Biochemist: The target is the bacterial nucleoid-associated protein Cphy_0047: MAKRGGFPGGNMPGNMNNLMKQAQRMQKQMEDKTKEMEEKQWEATAGGGAVTVTVSGKKEVVSVKLSKEVVDPDDIEMLEDLIVAATNEALRKMEEESASAMNSIAGGLGNFGGLGGLF

The starting nanobody, numbered sequentially, is: QVQLVESGGGLVQAGGSLRLSCAASGFTFSYYAMGWYRQAPGKEREFVAAIRSIGGRTYYADSVKGRFTISRDNAKNTVYLQMNSLKPEDTAVYYCAVGAVRLTGSGPFVDYWGQGTQVTVSS

In silico complex, binder last:
């Protein structure tokens, strides 16, 4: 049998085959979760709700909503600061949830008690 | 939970100095503009000073320009107000504020308010 992944001969030990199947399932789970997270949205506000920013898991700004009262041509820097704060907060929420979801999947693989030791 | 804790207030003679501090926690301090407001008895809360999140540009009410200096230390999550040449008219409760820097007029675009610290300037 041709060498694939550096294993000798045509046979792998039975527990090595099970570990490879588990790694493939984990990879699929991560791919599915990544796609799921890309479709999700997170929202944050600043200025007591005067600015609302929504972002997606694709790291794109989906919308910016402003109250009429925050739009003041004599105080544009205030509006800029509120948009920056709301945008960064929405991105932080997205990054935090995405990281937590991926860690849960990776943590499940780590609970097999030494997968890294077998590879 | 967001917390803003002001300190450094007290009683001081006219012409004196005080340094206020506001320790912040429970949010990403560097994302936000920070400000100081004050309220004297029977009066509306008024803008004193503000500092932007990026670039550190500062703004002051006309009544305090040249006497007060706002600064921030993002590593310590702290904003400061150095108050020099204090006048009896500066007597007020001073509040730390997050998220809104109102340069003109009085707006309610603040995300979080501190509890306040009393400053009393005797003549």
């Amino acid at each position: 049998m041709a060498k694939r992944g550096g294993f000798p001969g045509g046979n792998m030990p039975g527990n090595m085959n099970n570990l490879m199947k588990q790694a493939q399932r984990m990879q699929k789970q991560m791919e599915d979760k990544t796609k799921e997270m890309e479709e999700k949205q997170w929202e944050a506000t600043a200025g007591g709700g005067a600015v609302t920013v929504t972002v997606s898991g694709k790291k794109e700004v989906v919308s910016v909503k402003l109250s009429k009262e925050v739009v003041d041509p004599d105080d544009i820097e205030m509006l800029e600061d509120l948009i920056v704060a709301a945008t960064n907060e929405a991105l932080r929420k997205m990054e935090e949830e995405s990281a937590s979801a991926m860690n849960s999947i990776a943590g499940g693989l780590g609970n097999f008690g030494g997968l890294g030791g077998l590879f | 939970q967001v917390q803003l804790v002001e300190s450094g207030g007290g009683l001081v003679q006219a012409g004196g100095s005080l340094r206020l501090s506001c320790a912040a926690s429970g949010f990403t301090f560097s994302y936000y503009a920070m400000g100081w407001y004050r309220q004297a008895p029977g009066k509306e809360r008024e803008f004193v000073a503000a500092i932007r999140s990026i670039g550190g540009r500062t703004y002051y009410a006309d009544s305090v320009k040249g006497r007060f200096t706002i600064s921030r230390d993002n590593a310590k999550n702290t904003v400061y107000l150095q108050m020099n040449s204090l006048k009896p008219e500066d007597t007020a409760v001073y509040y730390c504020a997050v998220g809104a820097v109102r340069l003109t007029g009085s707006g309610p675009f603040v995300d979080y308010w501190g509890q306040g610290t009393q400053v009393t300037v005797s003549s």

Structural biologist: All structures and binding effects here are computed, not measured.

Biochemist: What does T28V/Y59R/L103P do to the nanobody?

Structural biologist: It is predicted to improve binding. In CDR2, Y59 packs against and hydrogen-bonds to target E77, whereas R59 forms a salt bridge with target D75. P103 in CDR3 largely gives up leucine's packing on that aspartate. In CDR1, position 28 only grazes target R92 either way, and Y32 gains packing on target E89. A positive charge plausibly suits this acidic patch, though the mutations are not separated. This variant becomes the incumbent.

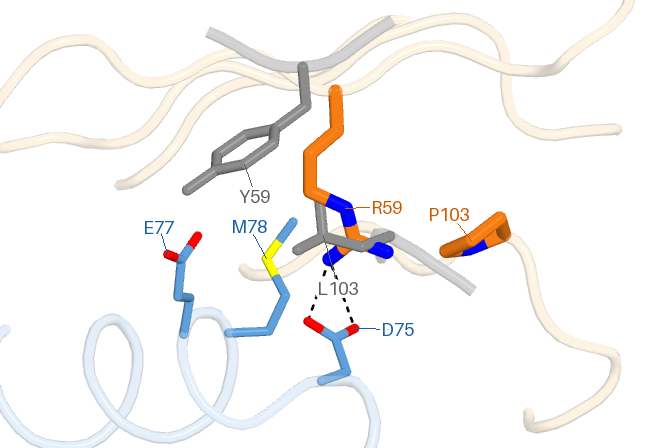
Y59R and L103P beside target D75, E77 and M78, with old side chains gray, new ones orange and target residues blue. Each close-up shows one of several predicted models, with close polar atoms joined by dashes; a bond that most other predictions lack is treated as absent in the text.

Biochemist: How does R52T/R59P/R102W compare with it?

Structural biologist: It scores far below, with no reliable docking to inspect. In the incumbent, R52 in CDR2 pairs with target E77, E80 and D81, R59 with target D75, and R102 in CDR3 with target D72 and D75. None of the replacements is charged, so the lost salt bridges are a likely cause.

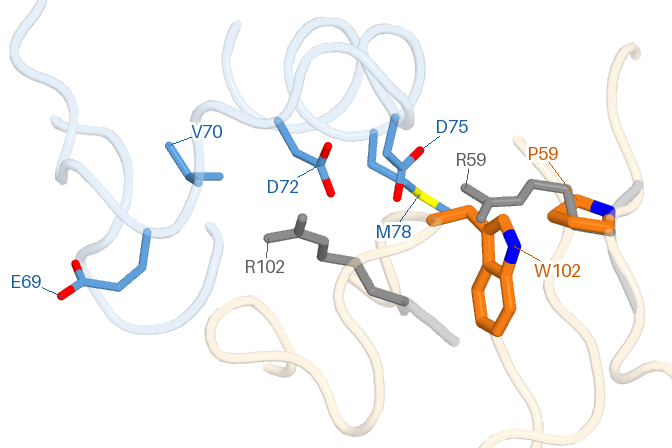
R102W and R59P, laid onto the earlier design's pose, with target E69, V70, D72, D75 and M78.

Biochemist: And S53A/V101I?

Structural biologist: The modelled interaction gets weaker. S53 in CDR2 brushes target D81, while alanine makes no lasting contact. Neither valine nor isoleucine at CDR3 position 101 steadily touches the target. The nanobody's Y32 also loses its packing on target E89, but these small shifts do not clearly explain the decline.

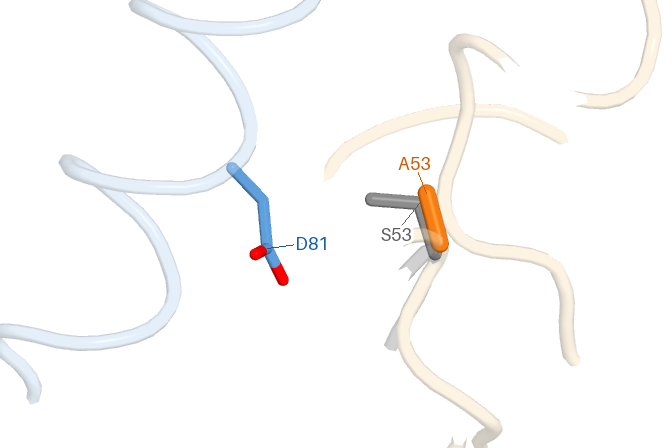
S53A beside target D81.

Biochemist: What happens with R52K/R59M/A100Y?

Structural biologist: Binding is predicted to be much worse, and the complex cannot be placed with confidence. Methionine cannot keep R59's salt bridge to target D75. Lysine retains the charge at 52 but lacks arginine's broad guanidinium group for engaging several carboxylates. A100 in CDR3 already rests against target M78 and L82, so tyrosine may not fit. Any of these could contribute.

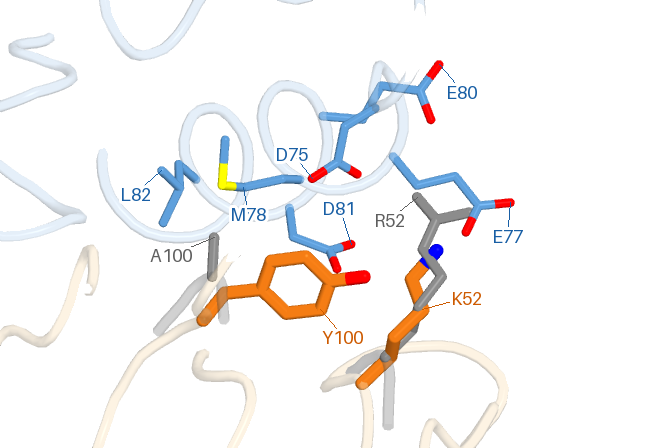
R52K and A100Y with target D75, E77, M78, E80, D81 and L82.

Biochemist: What about R52K/F109Y?

Structural biologist: This pair is predicted to impair binding severely, leaving no trustworthy pose. F109 in CDR3 lies against target G47, A50, E69 and V70, and tyrosine adds a hydroxyl to that largely nonpolar contact. Lysine may again be a poor substitute for R52 among the target's acids. This variant alone cannot tell those explanations apart.

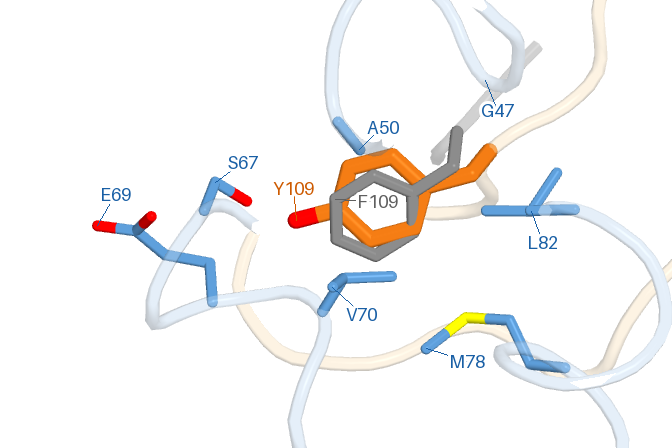
F109Y with target G47, A50, S67, E69, V70, M78 and L82.

Biochemist: Where does Y31D/A100S/F109N land?

Structural biologist: Far below the incumbent, with its placement uncertain. Y31 in CDR1 packs on target N88 and E89, where aspartate would bring like charges together. Serine and asparagine put polar groups where A100 meets target M78 and L82 and F109 meets target A50 and V70. Charge repulsion and poorer hydrophobic packing are both plausible.

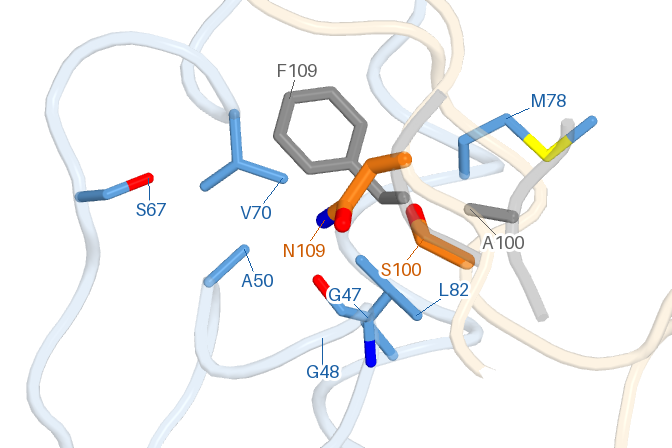
F109N and A100S, laid onto the earlier design's pose, with target G47, G48, A50, S67, V70, M78 and L82.

Biochemist: How does A100G/V101I fare?

Structural biologist: It is predicted to bind much better and becomes the incumbent. Alanine's packing on target M78 and L82 dwindles to a light touch with glycine, while I101 just reaches target M78. The gains lie elsewhere: R52 hydrogen-bonds to the backbone of target E77, R59 adds a salt bridge to that glutamate, and R102 hydrogen-bonds to the backbone of target V70.

Glycine may give CDR3 the room or flexibility to settle differently. V101I brought no net benefit alongside S53A, which points toward A100G, but the present pair may work together.

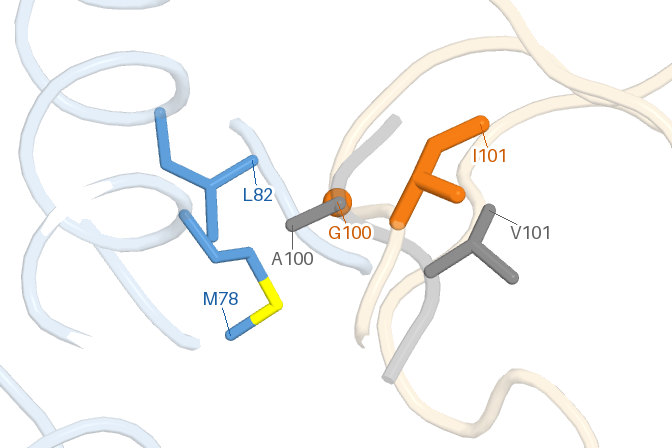
A100G and V101I against target M78 and L82.

Biochemist: What comes of Y31W/A33V/R52N?

Structural biologist: The modelled interaction becomes far weaker. In CDR1, W31 covers target N88, E89 and R92 as tyrosine does, and V33 packs on target D81 as alanine does. N52, however, has no persistent contact, forfeiting arginine's salt bridges to target E80 and D81 and its packing and backbone hydrogen bond at target E77. That looks like the main cost, although the bulkier CDR1 residues could add to it.

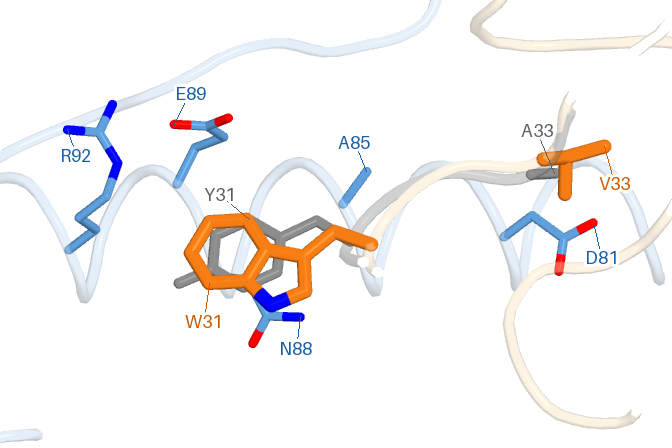
Y31W and A33V with target D81, A85, N88, E89 and R92.

Biochemist: And V28A/Y32E/I101L?

Structural biologist: That variant is predicted to bind far worse. Y32 packs on target A85 and E89 and hydrogen-bonds to the latter, while E32 merely skims A85, perhaps repelled by E89. A28 loses a faint contact with target R92, and L101 touches target M78 as lightly as isoleucine. The nanobody's Y31 also trades target E89 for V84, and R59 loses target E77. I suspect Y32E most, since the other mutations alter only marginal contacts.

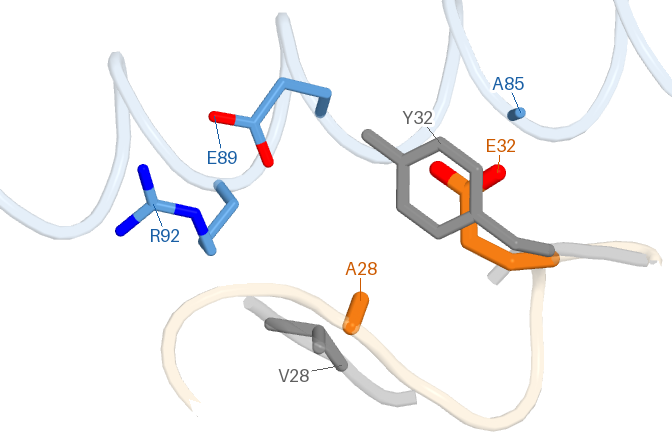
Y32E and V28A with target A85, E89 and R92.

Biochemist: What is the prediction for Y32E/R59N/F109E?

Structural biologist: Much worse binding, with no dependable pose. Asparagine cannot replace R59's salt bridges to target D75 and E77. Glutamates take the place of Y32, near target E89, and F109, which now packs on target M78 as well as G47, A50, E69 and V70. The variant loses aromatic surface and becomes more negative against an acidic site, and both probably hurt.

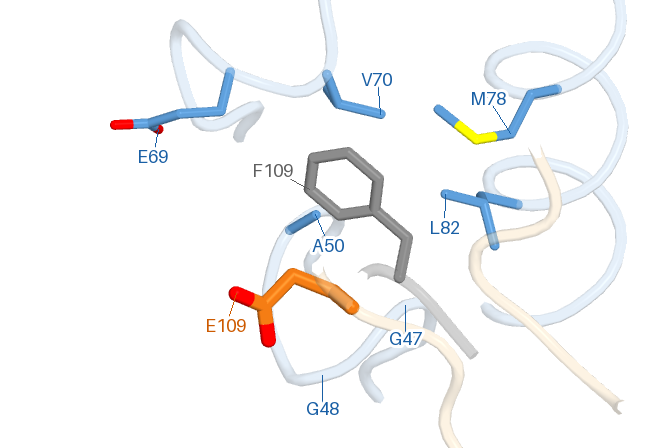
F109E with target G47, G48, A50, E69, V70, M78 and L82.

Biochemist: How about Y31W/F109Y?

Structural biologist: It scores about level with the incumbent, which stays. W31 keeps the packing on target N88, E89 and R92. Y109 still lies against target G47, A50, V70 and M78, exchanging packing on target E69 for a hydrogen bond to its backbone. Both positions appear to accept another aromatic ring. This casts more suspicion on R52K in the earlier R52K/F109Y variant, though CDR3 has changed since then.

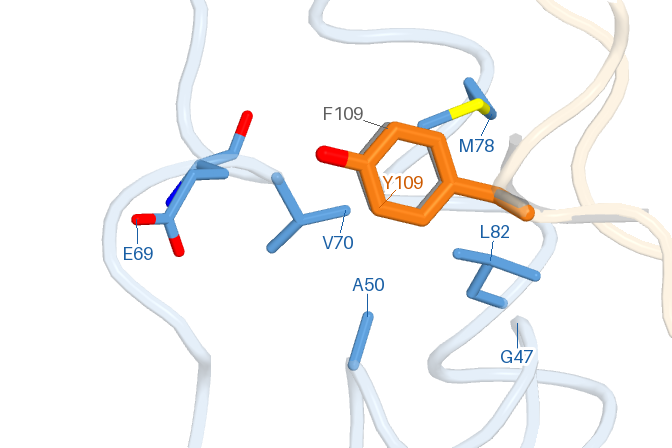
F109Y with target G47, A50, E69, V70, M78 and L82.

Biochemist: What does Y32Q/R59L/F109D give?

Structural biologist: A far weaker modelled interaction, and no convincing arrangement of the chains. Glutamine lacks the ring that Y32 lays on target A85 and E89, and leucine cannot pair with target D75 and E77 as R59 does. Aspartate at 109 would put a charge against target V70 and M78, close to E69. The blame may well be shared.

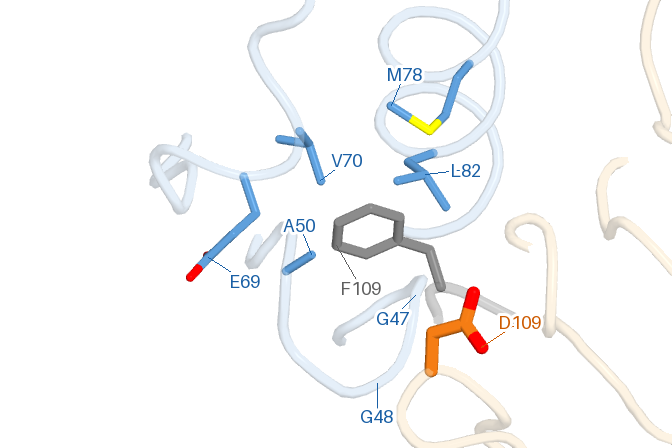
F109D with target G47, G48, A50, E69, V70, M78 and L82.

Biochemist: And R57L/R102A/F109V?

Structural biologist: These mutations are predicted to impair binding. Leucine at CDR2 position 57 gives up arginine's salt bridge to target E77. A102 only grazes target D75 and M78, losing the salt bridge to D75 and the hydrogen bond to the backbone of target V70. V109 keeps target G47, E69 and M78 and reaches L82, but leaves A50 and V70.

Elsewhere, the nanobody's T104 gains a hydrogen bond to target D75, while R52 loses its own to target E77. Retaining R52, R59 and a hydrophobic residue at 109 may be why the decline is not steeper.

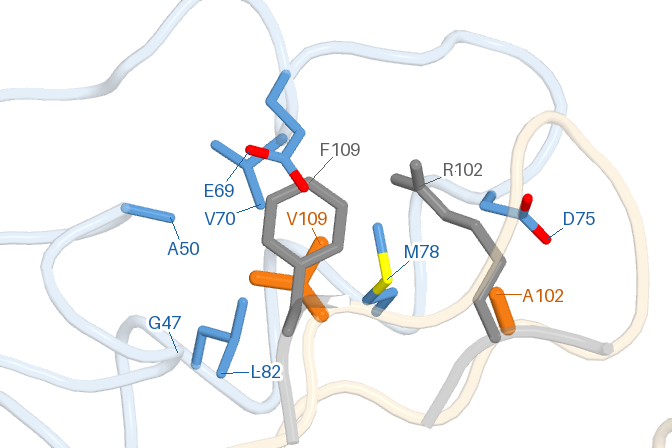
F109V and R102A with target G47, A50, E69, V70, D75, M78 and L82.

Biochemist: What is the effect of R59Y/G100S?

Structural biologist: The variant scores far below the incumbent. Y59 hydrogen-bonds to target E77 in place of arginine's salt bridges to D75 and E77. S100 packs on target M78 and L82, which glycine hardly touches. The nanobody's S106 gains a hydrogen bond to the backbone of target E69, but R102 loses its bond to target V70 and A33 comes off target D81. Besides the lost charge, a side chain at 100 may displace CDR3.

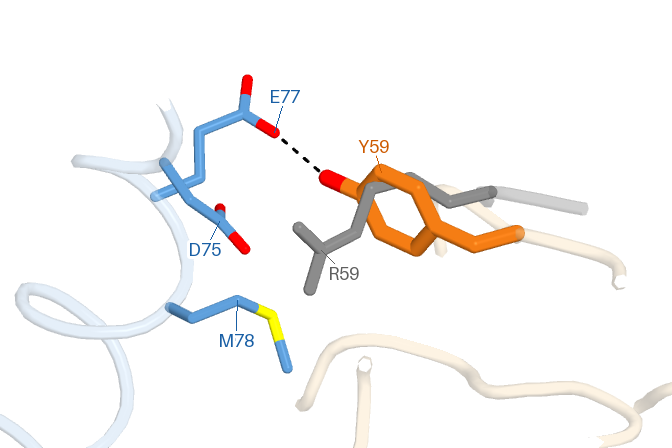
R59Y with target D75, E77 and M78.

Biochemist: How does Y31N/R59K do?

Structural biologist: It is predicted to bind worse. N31 packs on and hydrogen-bonds to target N88 but loses tyrosine's reach to E89 and R92, and neighboring Y32 lets go of target E89 too. K59 keeps the salt bridge to target E77 but not to D75. Both substitutions seem to cover less of the site.

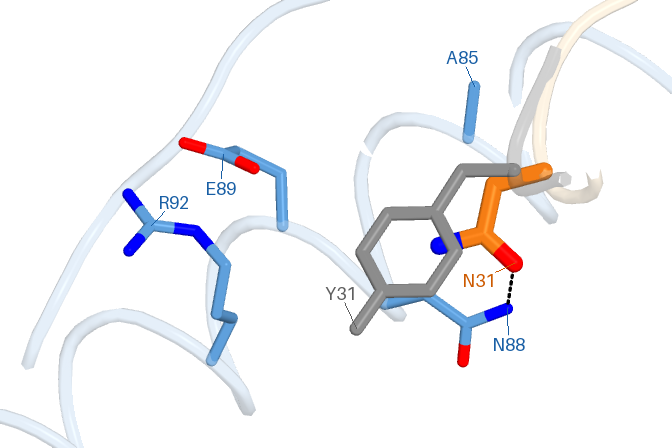
Y31N with target A85, N88, E89 and R92.

Biochemist: Which design is best overall?

Structural biologist: The one carrying T28V/Y59R/A100G/V101I/L103P. It is predicted to bind far better than the start, with a moderately confident interface: QVQLVESGGGLVQAGGSLRLSCAASGFVFSYYAMGWYRQAPGKEREFVAAIRSIGGRTRYADSVKGRFTISRDNAKNTVYLQMNSLKPEDTAVYYCAVGGIRPTGSGPFVDYWGQGTQVTVSS

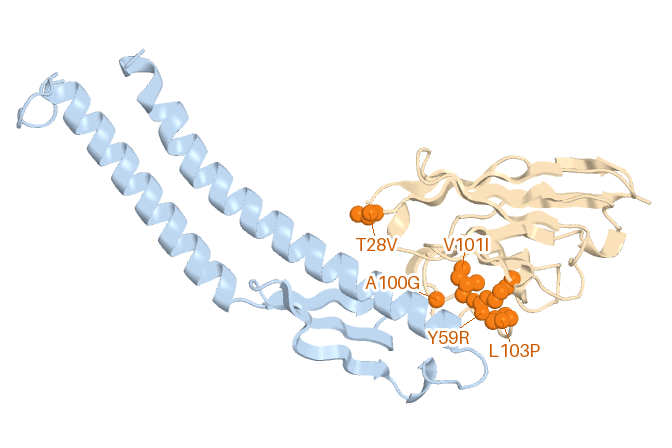
The whole final complex, with the target pale blue, the nanobody pale orange and side chains that differ from the start as orange spheres.

Biochemist: So what does this target want from a binder?

Structural biologist: The predictions favor arginines at nanobody positions 52, 57, 59 and 102, facing the target's acidic D75, E77, E80 and D81. They favor aromatic rings at 31 and 32 along the target helix from A85 to R92, and phenylalanine or tyrosine at 109 against target G47, A50, V70 and M78. Glycine at 100, paired with I101, appears to help CDR3 settle. The nanobody's A33 packs on target D81, and its D111 hydrogen-bonds to the backbone of target G47 and G48, though D111 is never varied.

Because the mutations come in groups, these preferences are inferences. The predictions argue against replacing the arginines, even with lysine at 52 or 59, against a side chain at 100, and against acidic or small polar residues at 31, 32 and 109.